The target is a biotin-lipoyl-like domain-containing protein of the membrane fusion protein family, from Piscirickettsiaceae. The site has two parts: a largely hydrophobic helix near the target's N-terminus, and a group of beta strands with their neighboring loops. Every structure and every verdict on binding here comes from computation, not from experiment.

Target sequence: MKTTGWKAIVVMGLCWFSLQAWAAQTIQIGALVSGQVDEVLVQEGDRVEKGQLLLRISHPPFWAKLEAAKAQAAASKARYDDAKIELEQALDLYDRTVTAKRTLDAAQVAHDVAEQTYRKAQADVRYYQGWAGYYRIKAPVAATVSAIKTPKGATVFKEHTPMLELTPE

Starting binder, an 87-residue minibinder: SLHDLPEPPYYHNPYLDEFYNFLQEELAIAEKAAADPELAAQYDGEEVEITEEIFDAIREMIRKRYPDPYADKLIELLDKIEALVLQ

Computed backbone of the complex, before any changes:
Amino acid sequence: MKTTGWKAIVVMGLCWFSLQAWAAQTIQIGALVSGQVDEVLVQEGDRVEKGQLLLRISHPPFWAKLEAAKAQAAASKARYDDAKIELEQALDLYDRTVTAKRTLDAAQVAHDVAEQTYRKAQADVRYYQGWAGYYRIKAPVAATVSAIKTPKGATVFKEHTPMLELTPE
Amino acid sequence: SLHDLPEPPYYHNPYLDEFYNFLQEELAIAEKAAADPELAAQYDGEEVEITEEIFDAIREMIRKRYPDPYADKLIELLDKIEALVLQ
Repeated sequence: MKTTGWKAIVVMGLCWFSLQAWAAQTIQIGALVSGQVDEVLVQEGDRVEKGQLLLRISHPPFWAKLEAAKAQAAASKARYDDAKIELEQALDLYDRTVTAKRTLDAAQVAHDVAEQTYRKAQADVRYYQGWAGYYRIKAPVAATVSAIKTPKGATVFKEHTPMLELTPE
Repeated sequence: SLHDLPEPPYYHNPYLDEFYNFLQEELAIAEKAAADPELAAQYDGEEVEITEEIFDAIREMIRKRYPDPYADKLIELLDKIEALVLQ
């Protein structure tokens, strides 16, 4: 489409800025967690694809917390499953006029508490799983590895210790 | 703002904020010119061929250089600019 005036100015600005932005950029990949570099899976000069694993950071206390959260979720699920069965039995007995309303209400409360306890435990697992990615450093874009600043065994700190430089494309 | 998005935990690109701010400024220009014919008339000039292919090339470049949460936000702004320019 041919246009003049403000449309041409906007598009020429976009093209100019895009060319400047591509001119020569190196992306720095830094640590947002503390730990020790466990493995470096690439070498300087390697071409990497988006999402390719570049290095791993070891921090065993984190994985212990994740495992503890998973264990708590499993325990809470078992309690919730039991409370569901007891509520179903209480409903059946109440419908048959064998048990009091208060007994049914108590089973309902126990069920509701167990349900919310399980939901909280699941949320804790998701919280730690959200942090797990910070220990496995992946390429944000397709790039060439320009520098590796943290070899195997290097200590990194959560305050953006430089680890890698990538040159996109 | 761009920093309302979750940052990739290990990504730092010094031109990301500059590019985002530039696209916001370009969108603001396009919105004002599209809404105000008198302002639009002030930009008299020679015809320039503008095609969807230009915007497609810029989108491809954005996806190659920026991670998905940032690329999506940049492309959202670009798509709005494209709609105003190509209408």

At the start, the binder's helices wrap around the target helix, touching W6, V10, V11, L14 and F17. A short binder strand, Y10 to H12, pairs with the backbone of target Q28 and G30. Each candidate is made from and compared with the parent, the best design so far. Mutations always refer to the binder.

The first candidate combines E49H and R65Y. Loop residue E49 only grazes target M1 and K2, while R65, in the third helix, lies against target W22, Q25 and P168. Predicted affinity falls. The complex has no reliable pose, so there are no new contacts to read, and neither mutation can be singled out.

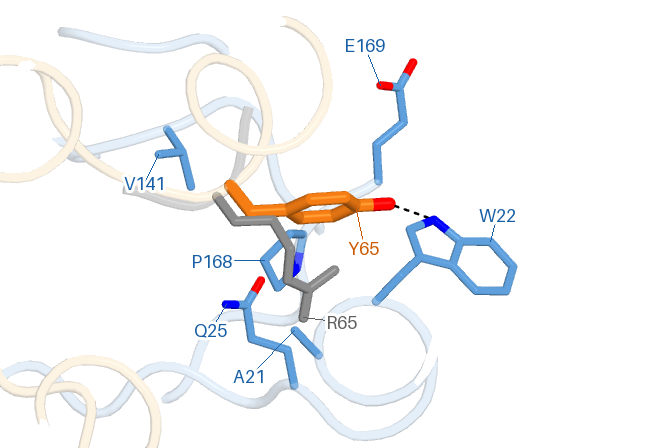
R65Y near target W22, Q25 and P168, with the old side chain gray, the new one orange and target residues blue. Only one of the repeated predictions is pictured each time, with dashes for its possible hydrogen bonds; the discussion ignores those that don't recur across predictions.

Y43F removes a hydroxyl from a second-helix residue that rests on target G5, W6 and I9. Predicted binding is essentially unchanged, and the parent stays. Phenylalanine keeps W6 and I9, suggesting that the ring does the useful work here.

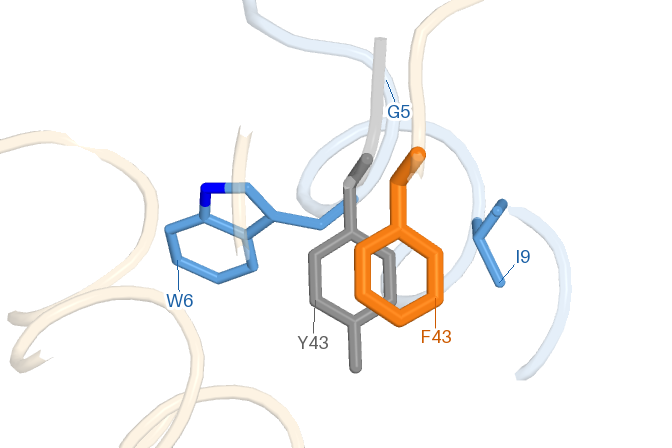
Y43F beside target G5, W6 and I9.

E7L and P9Q both alter the loop leading into the binder's strand. E7 has no lasting target contact, and P9 touches target Y134. Predicted affinity rises sharply, and this candidate becomes the parent. L7 only brushes target L32 and Y134, but Q9 lies against I29 and I137 and hydrogen-bonds to the backbone of K138. Binder Y10 previously made those contacts and now shifts to target G30 and L32, while binder P8 takes over Y134. The gain plausibly comes from the whole loop settling into a better fit, though the two mutations are not separated.

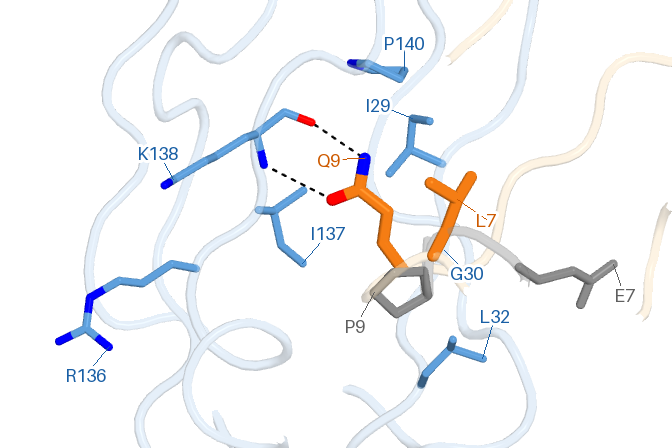
P9Q and E7L, with target I29, L32, I137 and K138.

Y11D replaces a strand tyrosine that sits against target I27 and P140. The mutation is predicted to destabilize the complex severely. Aspartate finds no stable contact, and the damage spreads: binder Y10 loses its backbone bond to target G30, and Q9 loses its bond to K138. A short, charged side chain is a poor match for this nonpolar patch, and the ring probably helps hold the strand in place.

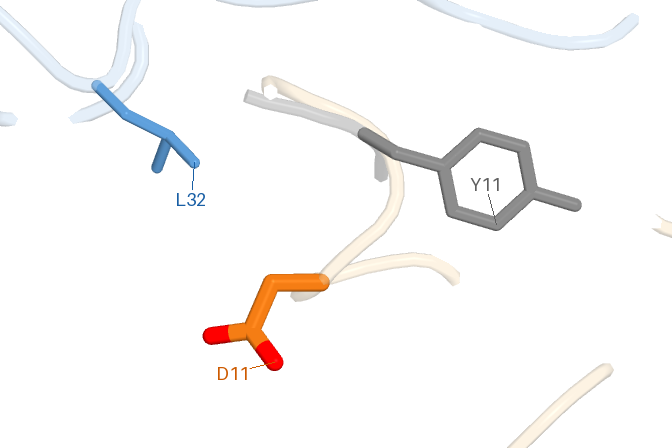
Y11D, with the old binder laid onto the new pose and target L32 drawn.

F22N changes a first-helix residue that touches target G13, L14 and F17. Predicted binding is stronger, so N22 is carried forward. Asparagine keeps only F17, but binder Y15 gains a hydrogen bond to target Q20, and Y10 picks up I29 and P162. The local contacts do not explain the gain. Perhaps removing the bulky ring lets the neighboring parts seat more comfortably.

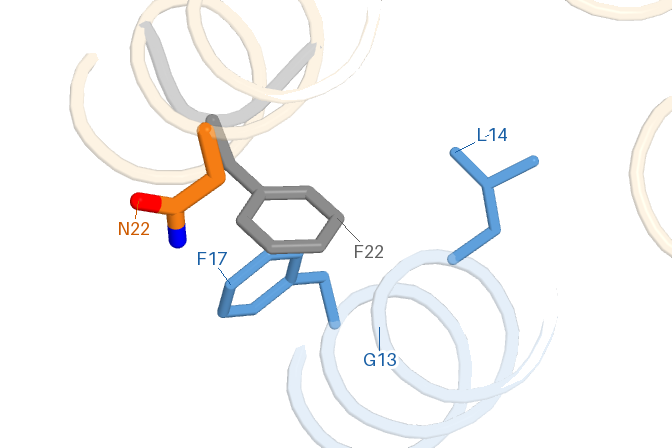
F22N facing target G13, L14 and F17.

In the third helix, M61T shortens a side chain that spans target S18, A21 and W22. This is predicted to weaken binding. Threonine reaches only W22, and binder Y15 loses its bond to Q20. Methionine's long, flexible chain seems to fill a space that a short, branched residue cannot.

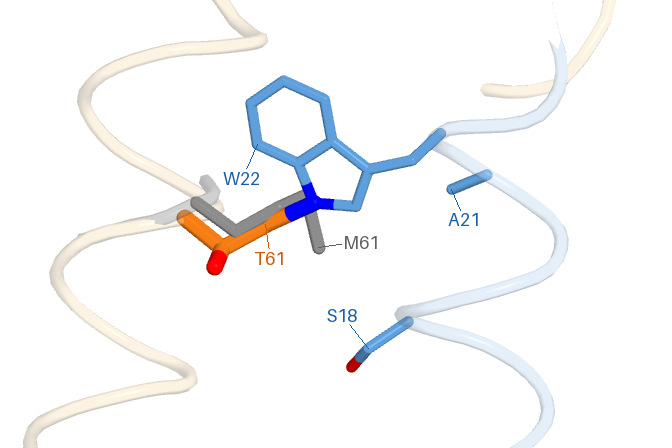
M61T alongside target S18, A21 and W22.

The next candidate pairs P8Y with V85A. P8 rests on target Y134, while V85, in the fourth helix, lies against target K7 and hydrogen-bonds to it through its own backbone. Predicted affinity falls steeply. Y8 has no consistent partner, and A85 merely skims target M1, W6, K7 and V11. Contacts are lost at both ends of the binder, and either loss could be responsible.

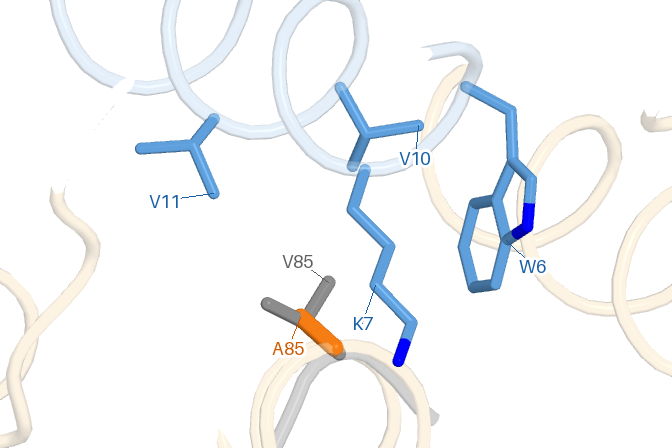
V85A near target W6, K7, V10 and V11.

A33S adds a hydroxyl to a first-helix residue that touches target W6. Predicted affinity holds about level, and the mutation is not kept. Serine still touches W6, probably because it takes up little more room than alanine.

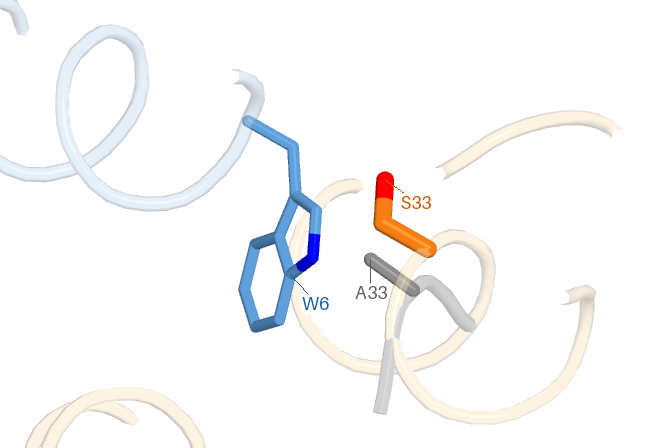
A33S next to target W6.

L86Q sits near the binder's C-terminus, where the leucine has no persistent target contact in this parent. The predicted stability of the complex hardly moves, and the parent is retained. Glutamine makes no contact either, so the position appears to contribute little.

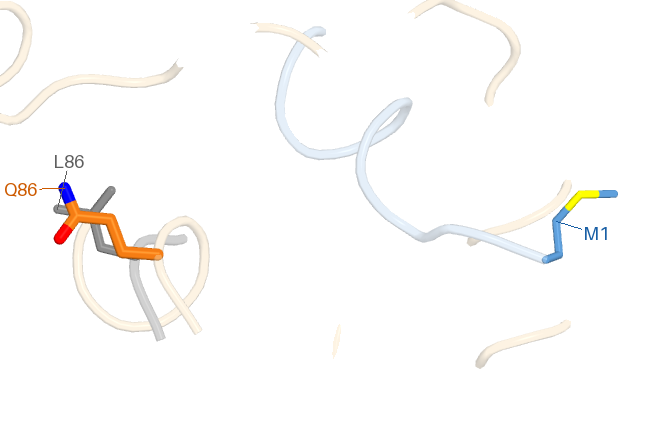
L86Q with target M1.

Q9P restores the original proline and comes with I50V. Q9 touches target I137 and bonds to the K138 backbone, while loop residue I50 contacts target T3, K7 and V11. Predicted binding is weaker. P9 barely reaches L32 and Y134, and binder Y10 slides back to I137 and K138. V50 gains a backbone bond to M1 but loses K7. The reversal of the loop's arrangement is a plausible cause, although the smaller valine may also cost something.

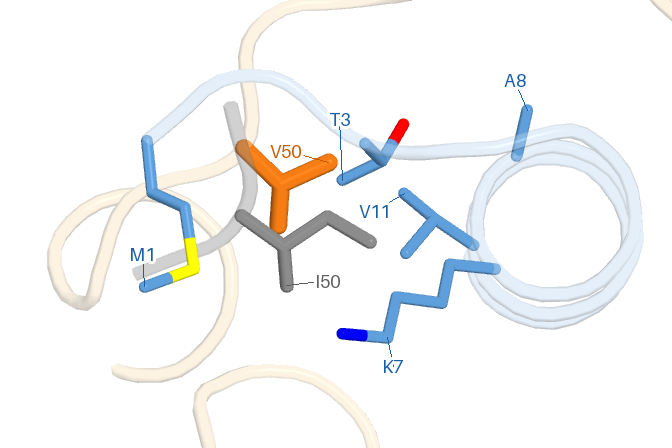
I50V among target M1, T3, K7 and V11.

Another candidate joins Q9S to N22F, changing the glutamine at target I137 and K138 and the asparagine at target F17. The pair is predicted to destabilize the complex. Serine makes only glancing contacts and no bond to K138. F22 regains G13 and L14, while the bond from binder Y15 to Q20 disappears. Restoring F22 undoes an earlier gain and could account for the decline by itself, so this says little about serine.

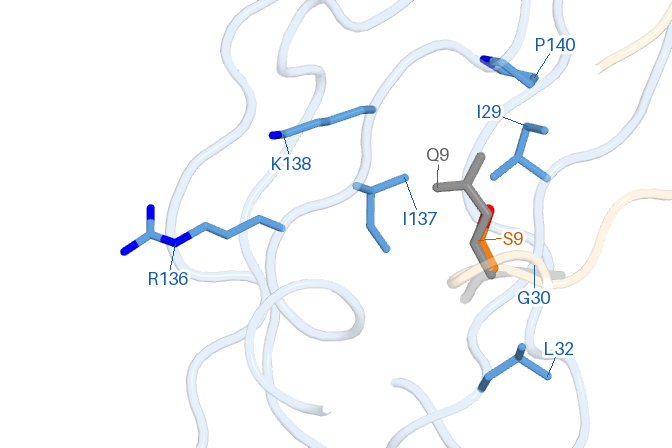
Q9S near target I29, L32, I137 and K138.

P8S and E49D alter two loops. P8 touches target Y134, and E49 has no regular partner in this parent. Predicted binding is much the same, and neither mutation is carried forward. S8 keeps the Y134 contact, so proline is not required for it. D49 adds a hydrogen bond to the backbone of target M1 without a net benefit, perhaps because a bond to an exposed chain end competes with water.

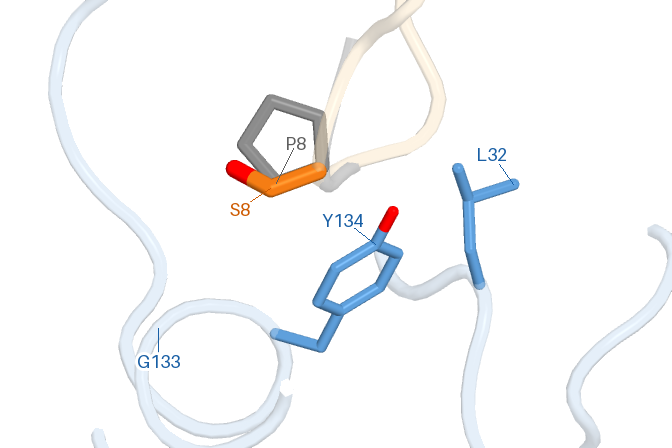
P8S with target L32, G133 and Y134.

P8I is tested together with F19Q. Again P8 starts against target Y134, while F19, in the first helix, covers target F17, S18 and A21. Predicted binding is far weaker. I8 leaves Y134 and scarcely touches L32, and binder Q9 loses its bond to K138. Q19 stays on F17 and bonds to its backbone, but gives up S18 and A21. Both the disturbed loop and the lost aromatic cover are reasonable suspects.

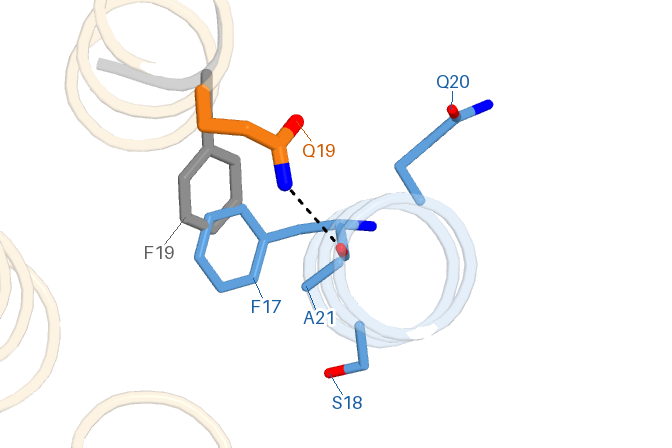
F19Q against target F17, S18, Q20 and A21.

Q9G removes the side chain that meets target I137 and K138. It is paired with E26M, at a first-helix residue lying along target V10, L14 and F17. Predicted affinity falls. Methionine keeps those contacts and adds G13, whereas glycine only grazes L32 and Y134. Losing the glutamine's bond is the more visible explanation, but the effect of M26 alone is unknown.

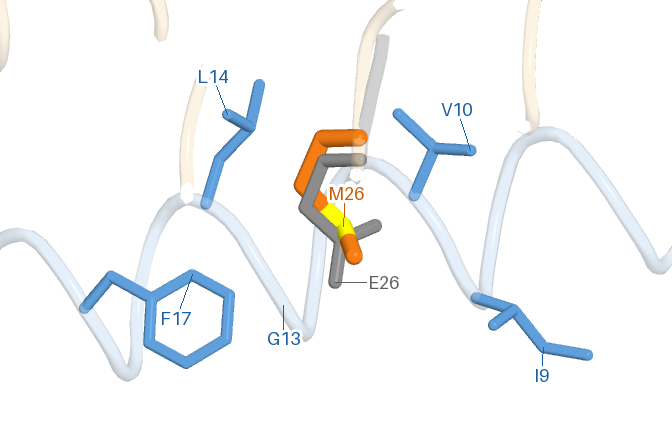
E26M along target V10, G13, L14 and F17.

L7W enlarges a loop residue that only brushes target L32 and Y134. The change is predicted to weaken binding. Tryptophan settles on target P140, while binder Y15 loses its contacts with Q20 and A21, including the hydrogen bond. The large ring may gain its new contact at the expense of the fit elsewhere.

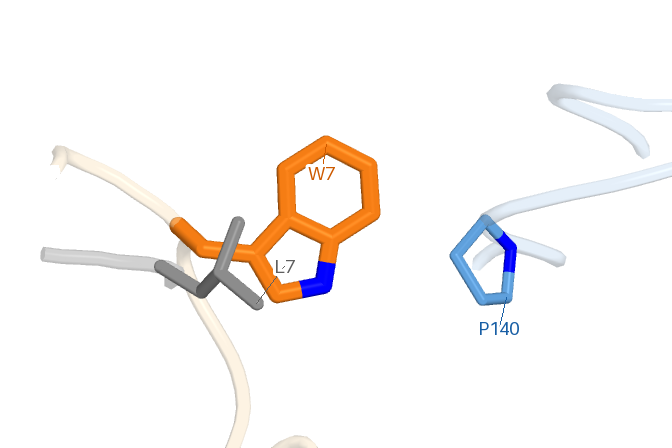
L7W with target P140.

P8R and N13I flank the binder's strand, where P8 touches target Y134 and N13 touches target I27. Together they are predicted to strengthen binding, and the candidate becomes the parent. Both residues keep their partners. The backbone of binder L7 now hydrogen-bonds to Y134, and Q9 and Y11 both reach target I29, which Y10 releases. Isoleucine is a natural nonpolar match for I27, and replacing proline may free the loop to adjust, but the credit belongs to the pair.

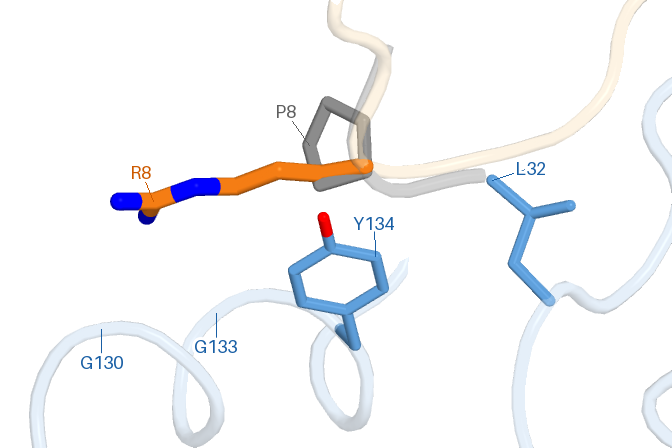
P8R near target L32, G130, G133 and Y134.

R8F and Y10P change the arginine resting on target Y134 and the strand tyrosine that bonds to the G30 backbone and lies against G30 and L32. Predicted affinity falls a long way. F8 makes a backbone hydrogen bond to Y134 in place of the side-chain packing, and P10 keeps the G30 bond and the L32 contact. However, binder L7 loses its bond to Y134, and Q9 comes away from I29 and I137. Proline's restricted backbone may distort the start of the strand, though F8 could share the blame.

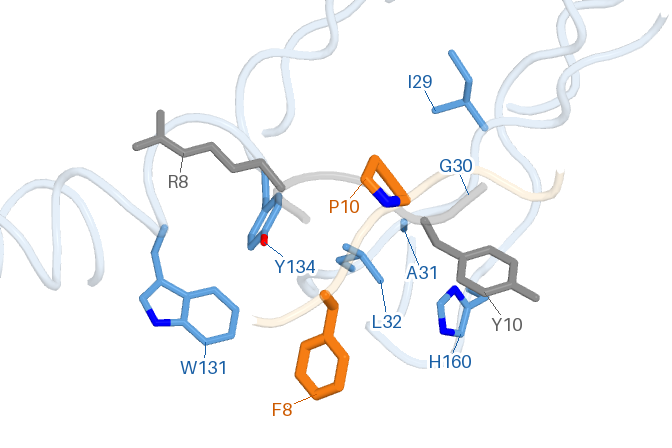
Y10P and R8F, with target I29, G30, L32 and Y134.

The best design overall carries E7L, P8R, P9Q, N13I and F22N. Its predicted binding is far stronger than that of the starting design, and its interface is modelled with confidence.

Final sequence: SLHDLPLRQYYHIPYLDEFYNNLQEELAIAEKAAADPELAAQYDGEEVEITEEIFDAIREMIRKRYPDPYADKLIELLDKIEALVLQ

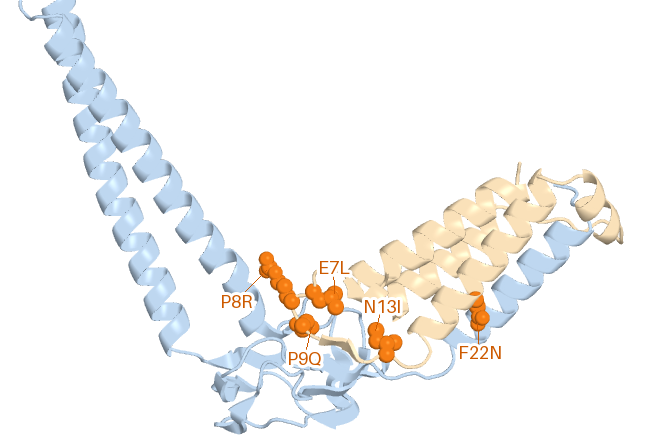
The whole final complex, with the target pale blue, the binder pale orange and the side chains that differ from the start as orange spheres.

At the target's strands, the predictions favor a binder that pairs its backbone with Q28 and G30 and supports that pairing from both sides. The clearest need is at binder position 11, where tyrosine covers target I27 and P140 and aspartate is very costly. The best combination also has glutamine at 9 reaching the K138 backbone, tyrosine at 10, isoleucine at 13 against I27, and leucine rather than tryptophan at 7. At position 8, proline, serine and arginine all keep their packing against target Y134. Tyrosine, isoleucine and phenylalanine there, like proline at 10, appear only in heavily penalized pairs, so they call for caution without being individually convicted.

Along the target helix, the predictions favor a long methionine at binder position 61, an aromatic ring at 43, a small residue at 33, and asparagine rather than phenylalanine at 22. Binder F19, I50, R65 and V85 are worth keeping, although each is changed only alongside another mutation. Position 86 tolerates a polar residue. Avoid adding bulk or hydrogen bonds for their own sake: against this target, the computed gains go with changes that also rearrange the contacts of neighboring residues.